Mutating a nanobody against a nuclear transport factor 2 family protein

Our target is a nuclear transport factor 2 family protein from Hyphomicrobiales, possibly just one domain of it.

Target sequence: MALRDIWADYESAWAQTDPNKRSDALRRTLDGTFVYVDPNIRTEGHEQLSQYIGELQKNIPGMRVITRSFAEHHGSCLVNWTLEDGQDNAVAAGVTCGECGANGLLLKASVFYGSPAS

Starting nanobody: QVQLVESGGGLVQAGGSLRLSCAASGSINYIPSMGWYRQAPGKERELVAAIKNNGDTEYADSVKGRFTISRDNAKNTVYLQMNSLKPEDTAVYYCNFYALIIEGGKIKFEDYWGKGTPVTVSS

Here is the predicted structure of the unmutated complex.
Amino acid sequence: MALRDIWADYESAWAQTDPNKRSDALRRTLDGTFVYVDPNIRTEGHEQLSQYIGELQKNIPGMRVITRSFAEHHGSCLVNWTLEDGQDNAVAAGVTCGECGANGLLLKASVFYGSPAS
Amino acid sequence: QVQLVESGGGLVQAGGSLRLSCAASGSINYIPSMGWYRQAPGKERELVAAIKNNGDTEYADSVKGRFTISRDNAKNTVYLQMNSLKPEDTAVYYCNFYALIIEGGKIKFEDYWGKGTPVTVSS
Repeated sequence: MALRDIWADYESAWAQTDPNKRSDALRRTLDGTFVYVDPNIRTEGHEQLSQYIGELQKNIPGMRVITRSFAEHHGSCLVNWTLEDGQDNAVAAGVTCGECGANGLLLKASVFYGSPAS
Repeated sequence: QVQLVESGGGLVQAGGSLRLSCAASGSINYIPSMGWYRQAPGKERELVAAIKNNGDTEYADSVKGRFTISRDNAKNTVYLQMNSLKPEDTAVYYCNFYALIIEGGKIKFEDYWGKGTPVTVSS
């Protein structure tokens, strides 16, 4: 499976409101040692990330992550994305650097939101 | 910094109407919820009405059918149309935004409050 396809499947978890289906998507795409990092939080494994996604969804009904560009090399990817709610309102944008392991599962996602305030 | 400014309060006779508005200044990325609270002397602050970004509304039982909340996302403004006012509606009314800001590269969800606008309903 190509890294783009694994990443797209991982991204789908961010829109999944059923905690069981969300956890299933995370388990099939993320290594058990997966690390998620953004400016607010660092999570390890599937459960912490699933809980964090669920908390964001409470405040952003219909939340989904939309890939705007995708580049990859040697098991790393650089993804420009936008975050939208269920009414297509822009909520945030950012860049994520992803790393994939030899087993075809994601090992790390490092997230940066938009530009810093001037 | 985010700052909320209320307007539209004042003195009104029972049965009358008032329209409150509250606008935000400053940099806000997304506002999941806007609302109005009120506090009468000697009482705790209570929710009057709230409106989510998807349009869902919530009202206190005491105001249902008389008050209408609405929001203008382009202006970051919330409104409260208060009809059929009663002396029991006398209170200081506060607007509240639960807002997302991006500051220093971090996402923050925070409550912002206005200073309050007095509403007095006379018999």

Residues are numbered sequentially along each chain, not by an antibody scheme. Every structure here is computed, and every outcome reflects a prediction about the interface rather than a measured affinity.

The nanobody sits on the target through all three CDR loops. In CDR1, Y30 rests against target I60, D85 and V91 and hydrogen-bonds to D85, while P32 lies on the target's helical N59. In CDR2, N53 also hydrogen-bonds to D85. In CDR3, I102 and I107 lean on target Y113, I107 makes a backbone hydrogen bond to target N40, K106 meets target P39, and F109 covers target N59 and I60. Each candidate is made from, and compared with, the best design so far, which we call the parent.

What happens when N53S shortens the binder side chain that bonds to target D85? The candidate ranks higher and becomes the parent. Serine only grazes target P61, D85, Q87 and N89, while binder N54 settles onto P61 and F109 loses contact with I60. The smaller residue may let CDR2 sit more comfortably, though the contacts do not clearly explain the gain.

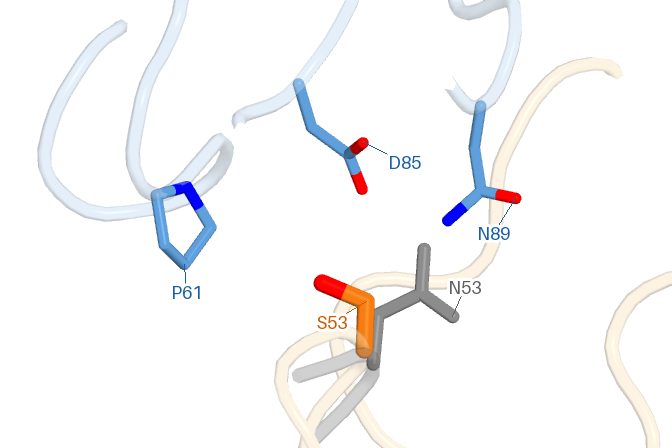
N53S beside target P61, D85 and N89, with the old side chain gray, the new one orange and target residues blue. Here and below, any dashes link polar atoms that lie close in one sampled model; a bond that most other predictions lack is treated as absent in the text.

Binder Y98, in CDR3, only brushes target N59, so what does Y98T do? Predicted binding is reduced, and the model cannot place the candidate with confidence. So light a contact hardly accounts for this; perhaps the ring also supports the binder's own loops.

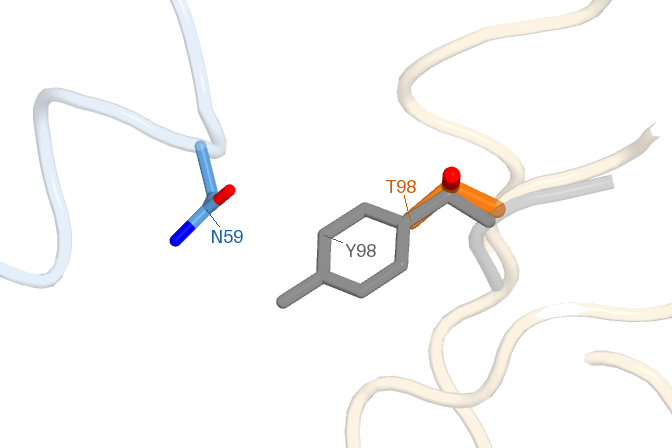
Y98T shown with target N59.

Binder F109 lies against that same N59. How does F109L, exchanging an aromatic ring for a branched aliphatic chain, compare? It ranks far lower, with no reliable docking. Leucine is still hydrophobic, which suggests that the ring's size or flat face matters.

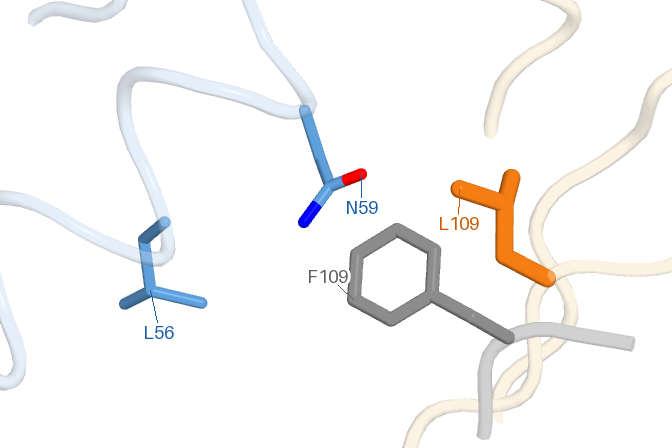
F109L shown with target L56 and N59.

Back at Y98, with its faint touch on target N59, what about Y98S? Predicted binding is greatly reduced, and the binding arrangement becomes uncertain. Like threonine, serine offers a hydroxyl but presumably lacks the bulk and reach of tyrosine.

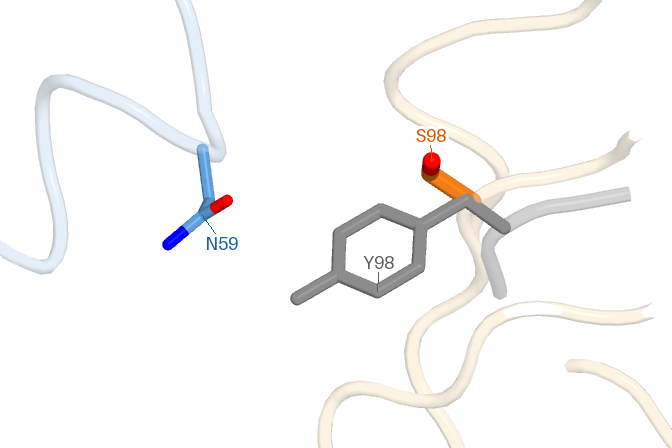
Y98S shown with target N59.

What does Y30L do to the CDR1 residue that touches target I60, D85 and V91 and bonds to D85? This candidate ranks far below the parent and has no dependable pose. Leucine cannot form that side-chain bond and probably covers less of the hydrophobic patch between I60 and V91.

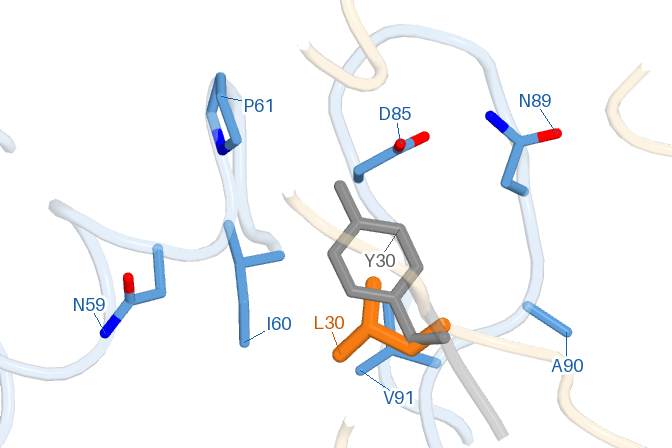
Y30L, overlaid on the parent's pose, among target N59, I60, P61, D85 and V91.

Binder G105 skims target P39 and Y113, and F109 rests on target N59. What comes of G105E and F109M together? Predicted binding is sharply reduced, and no pose emerges clearly. Losing the ring at 109 would fit the leucine result, but the added negative charge could also contribute, and we cannot separate them.

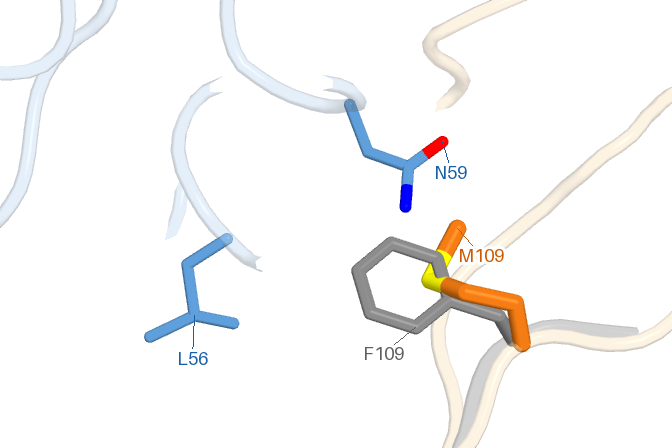
F109M, overlaid on the parent's pose, with target L56 and N59.

And Y30V, which puts a small branched residue where tyrosine spans target I60, D85 and V91? It ranks much lower, without a trustworthy placement. Valine, shorter even than leucine, probably cannot bridge these residues.

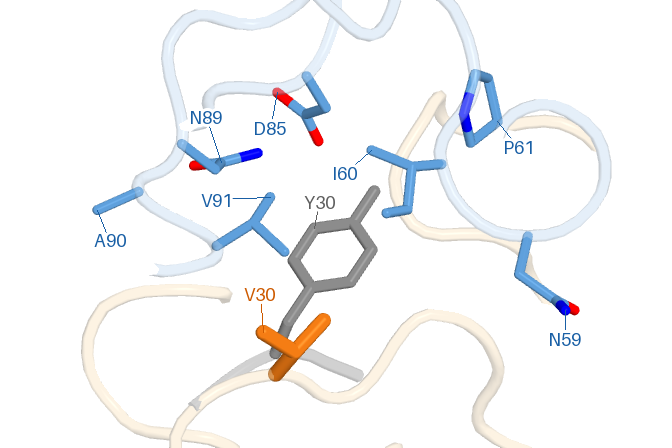
Y30V, overlaid on the parent's pose, among target N59, I60, P61, D85 and V91.

How does Y98R fare, replacing the tyrosine at the edge of target N59 with a long, charged chain? It ranks lower. Yet arginine hydrogen-bonds to N59, and binder F109 regains target I60. These contacts do not explain the drop, which again hints at a structural role for the ring.

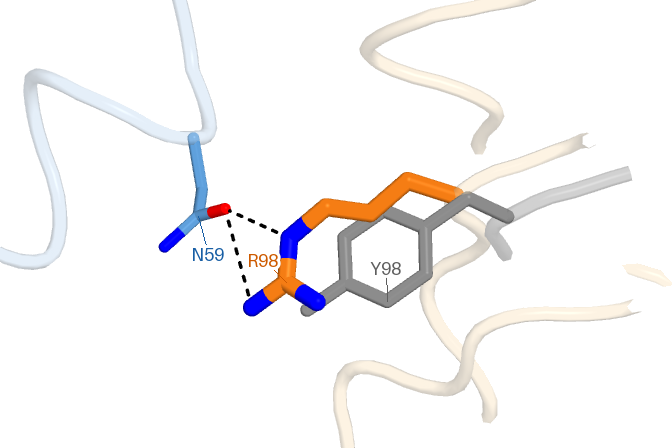
Y98R shown with target N59.

Binder N54 lies on target P61. Does the negative charge brought by N54D make a difference? Predicted binding is essentially unchanged, and we keep the parent. Aspartate sits on P61 just as asparagine does, so this contact seems to depend more on shape than on charge.

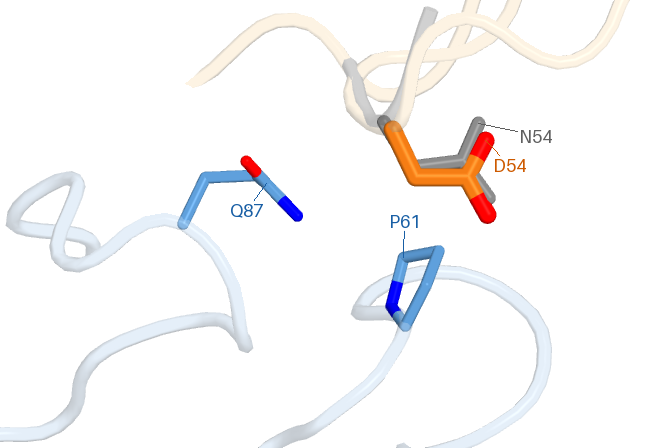
N54D shown with target P61 and Q87.

What if G105Q adds a side chain where the binder's glycine scarcely reaches target P39 and Y113? Predicted binding is improved, and this is our new parent. Glutamine nestles against target P39, F112 and Y113 and hydrogen-bonds to the backbone of Y113. Binder I102 gains target A92, and I107 takes over from K106 on P39. Glutamine likely fills vacant space, its methylenes meeting the rings while its neutral amide satisfies the strand's backbone.

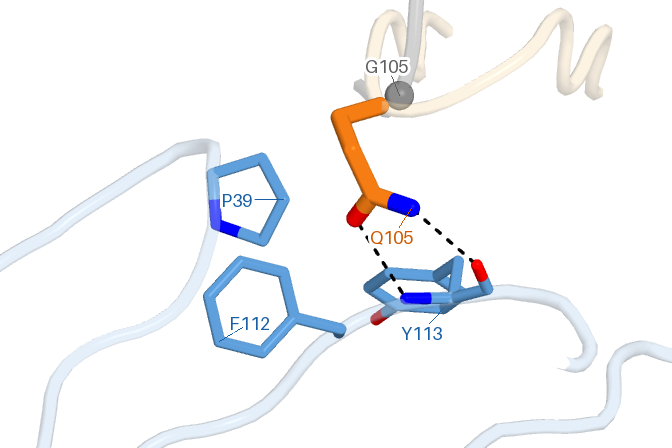
G105Q shown with target P39, F112 and Y113.

On this parent Y98 still just grazes target N59, so how does Y98S behave now? The candidate ranks lower, though the drop is less severe than before. Serine holds no lasting contact with the target. The added grip of Q105 may cushion the loss of the ring.

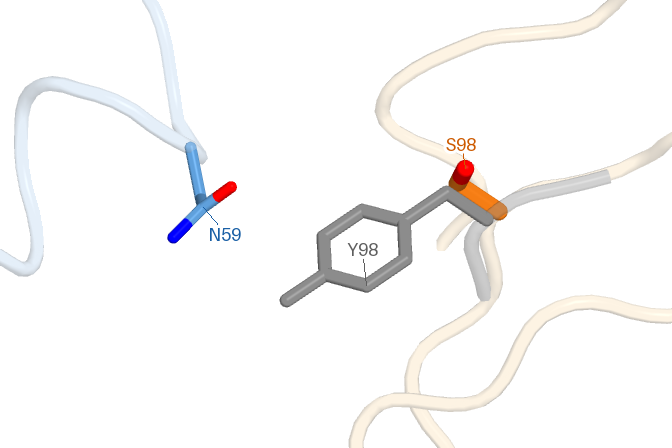
Y98S, in the Q105 background, shown with target N59.

Binder S53 lightly touches target P61, D85 and Q87. What does the extra methyl of S53T do? The ranking stays about level, so serine remains. Threonine hydrogen-bonds to D85, as the original asparagine did. The position appears to suit a small hydroxyl residue, with or without that bond.

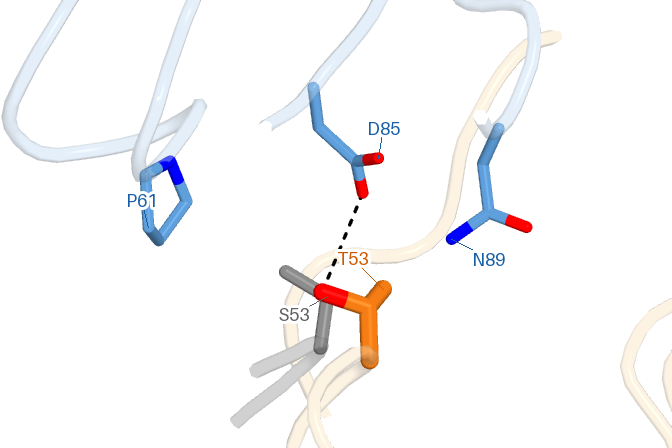
S53T shown with target P61, D85 and N89.

What about pairing Y30I, at the tyrosine on target I60, D85 and V91, with I102W, at the isoleucine on target A92 and Y113? Predicted binding is heavily reduced, and the complex cannot be modelled confidently. The earlier Y30 mutations make the missing tyrosine a plausible cause. Tryptophan might crowd the strands too, but it is never tested alone.

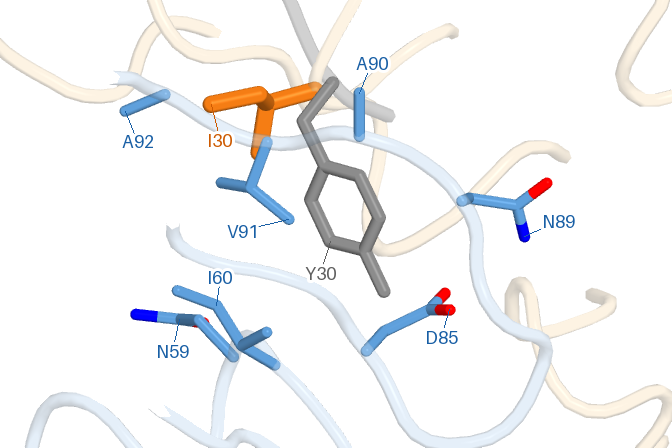
Y30I, overlaid on the parent's pose, among target N59, I60, D85, V91 and A92.

Binder Y98 brushes target N59 and F109 presses on it. Where do we land with both Y98L and F109V? Below the parent in the ranking. Each new residue makes only a glancing contact with N59, and binder I107 comes off target P39. Removing two rings may loosen CDR3, though neither mutation can be blamed individually.

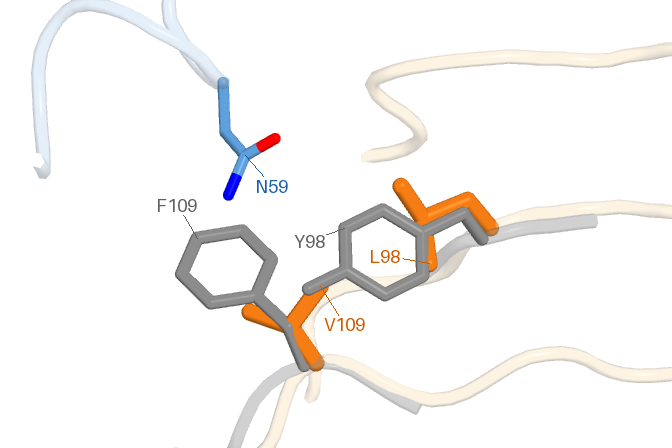
Y98L and F109V shown with target N59.

Binder P32 rests on target N59, while I101 has no persistent target contact. What do P32N and I101T do together? The candidate ranks higher, and both mutations are carried forward. N32 hydrogen-bonds to the backbone of N59, and binder N29 gains a bond to the backbone of target V91. Meanwhile Y30 loses its bond to D85, N54 leaves P61, and T101 still holds no steady contact. Replacing rigid proline may let CDR1 resettle, but T101 could help indirectly, so the credit belongs to the pair.

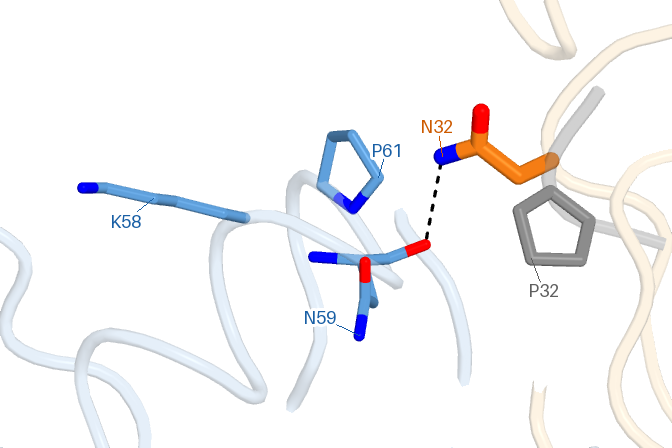
P32N shown with target K58, N59 and P61.

Binder N29 now lies on target V91 and bonds to its backbone, while Q105 bonds to the backbone of Y113 amid P39 and F112. How do the aromatic mutations N29Y and Q105F compare? Predicted binding is far weaker, with no convincing pose. Both swap an amide for a bulky ring, so lost hydrogen bonds or crowding at either site could be responsible.

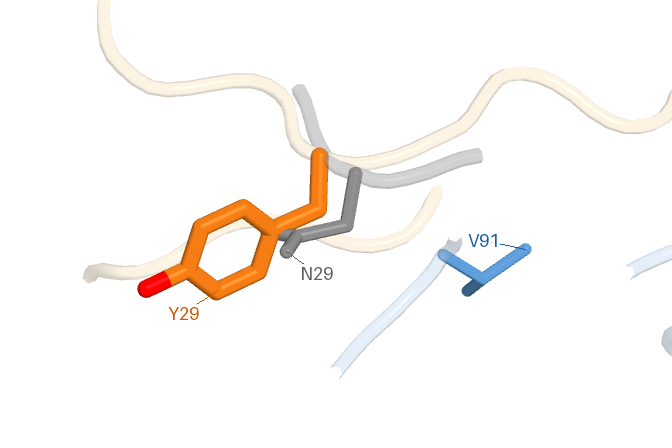
N29Y, overlaid on the parent's pose, with target V91.

The best design overall carries P32N, N53S, I101T and G105Q. It ranks far higher than the start, and its predicted interface is confident.

Final nanobody: QVQLVESGGGLVQAGGSLRLSCAASGSINYINSMGWYRQAPGKERELVAAIKSNGDTEYADSVKGRFTISRDNAKNTVYLQMNSLKPEDTAVYYCNFYALTIEGQKIKFEDYWGKGTPVTVSS

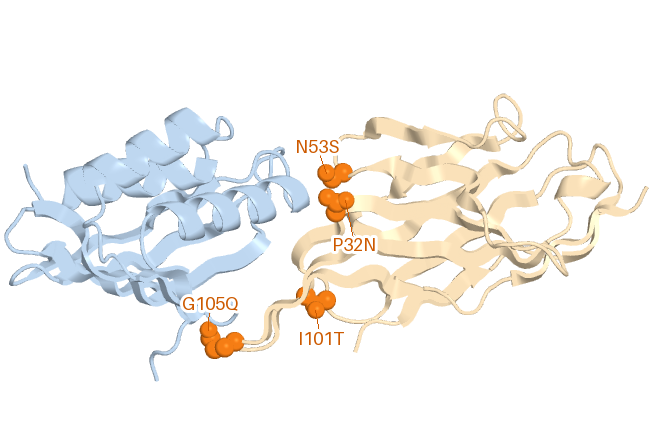
The whole final complex, with the target pale blue, the binder pale orange and side chains that differ from the start as orange spheres.

So what does this target want from a binder? The predictions favor aromatic residues around its N59 and I60. Binder Y30 spans I60, D85 and V91, probably mattering more for its ring than for the D85 bond that the best design lacks. F109 covers N59 and I60, and Y98, in the final model, both rests on and hydrogen-bonds to N59. On target P39, A92 and Y113, the modelled interface uses the hydrophobic I102 and I107.

The predictions also favor neutral amides where the target's backbone is within reach: Q105 at Y113 and, on less direct evidence, N32 at N59 and N29 at V91. Position 53 does best with serine or threonine, and 54 accepts asparagine or aspartate. They argue against replacing the rings at 30, 98 and 109, against putting aromatics at 29 and 105 together, and against assuming that a light contact is dispensable or that an extra hydrogen bond must help.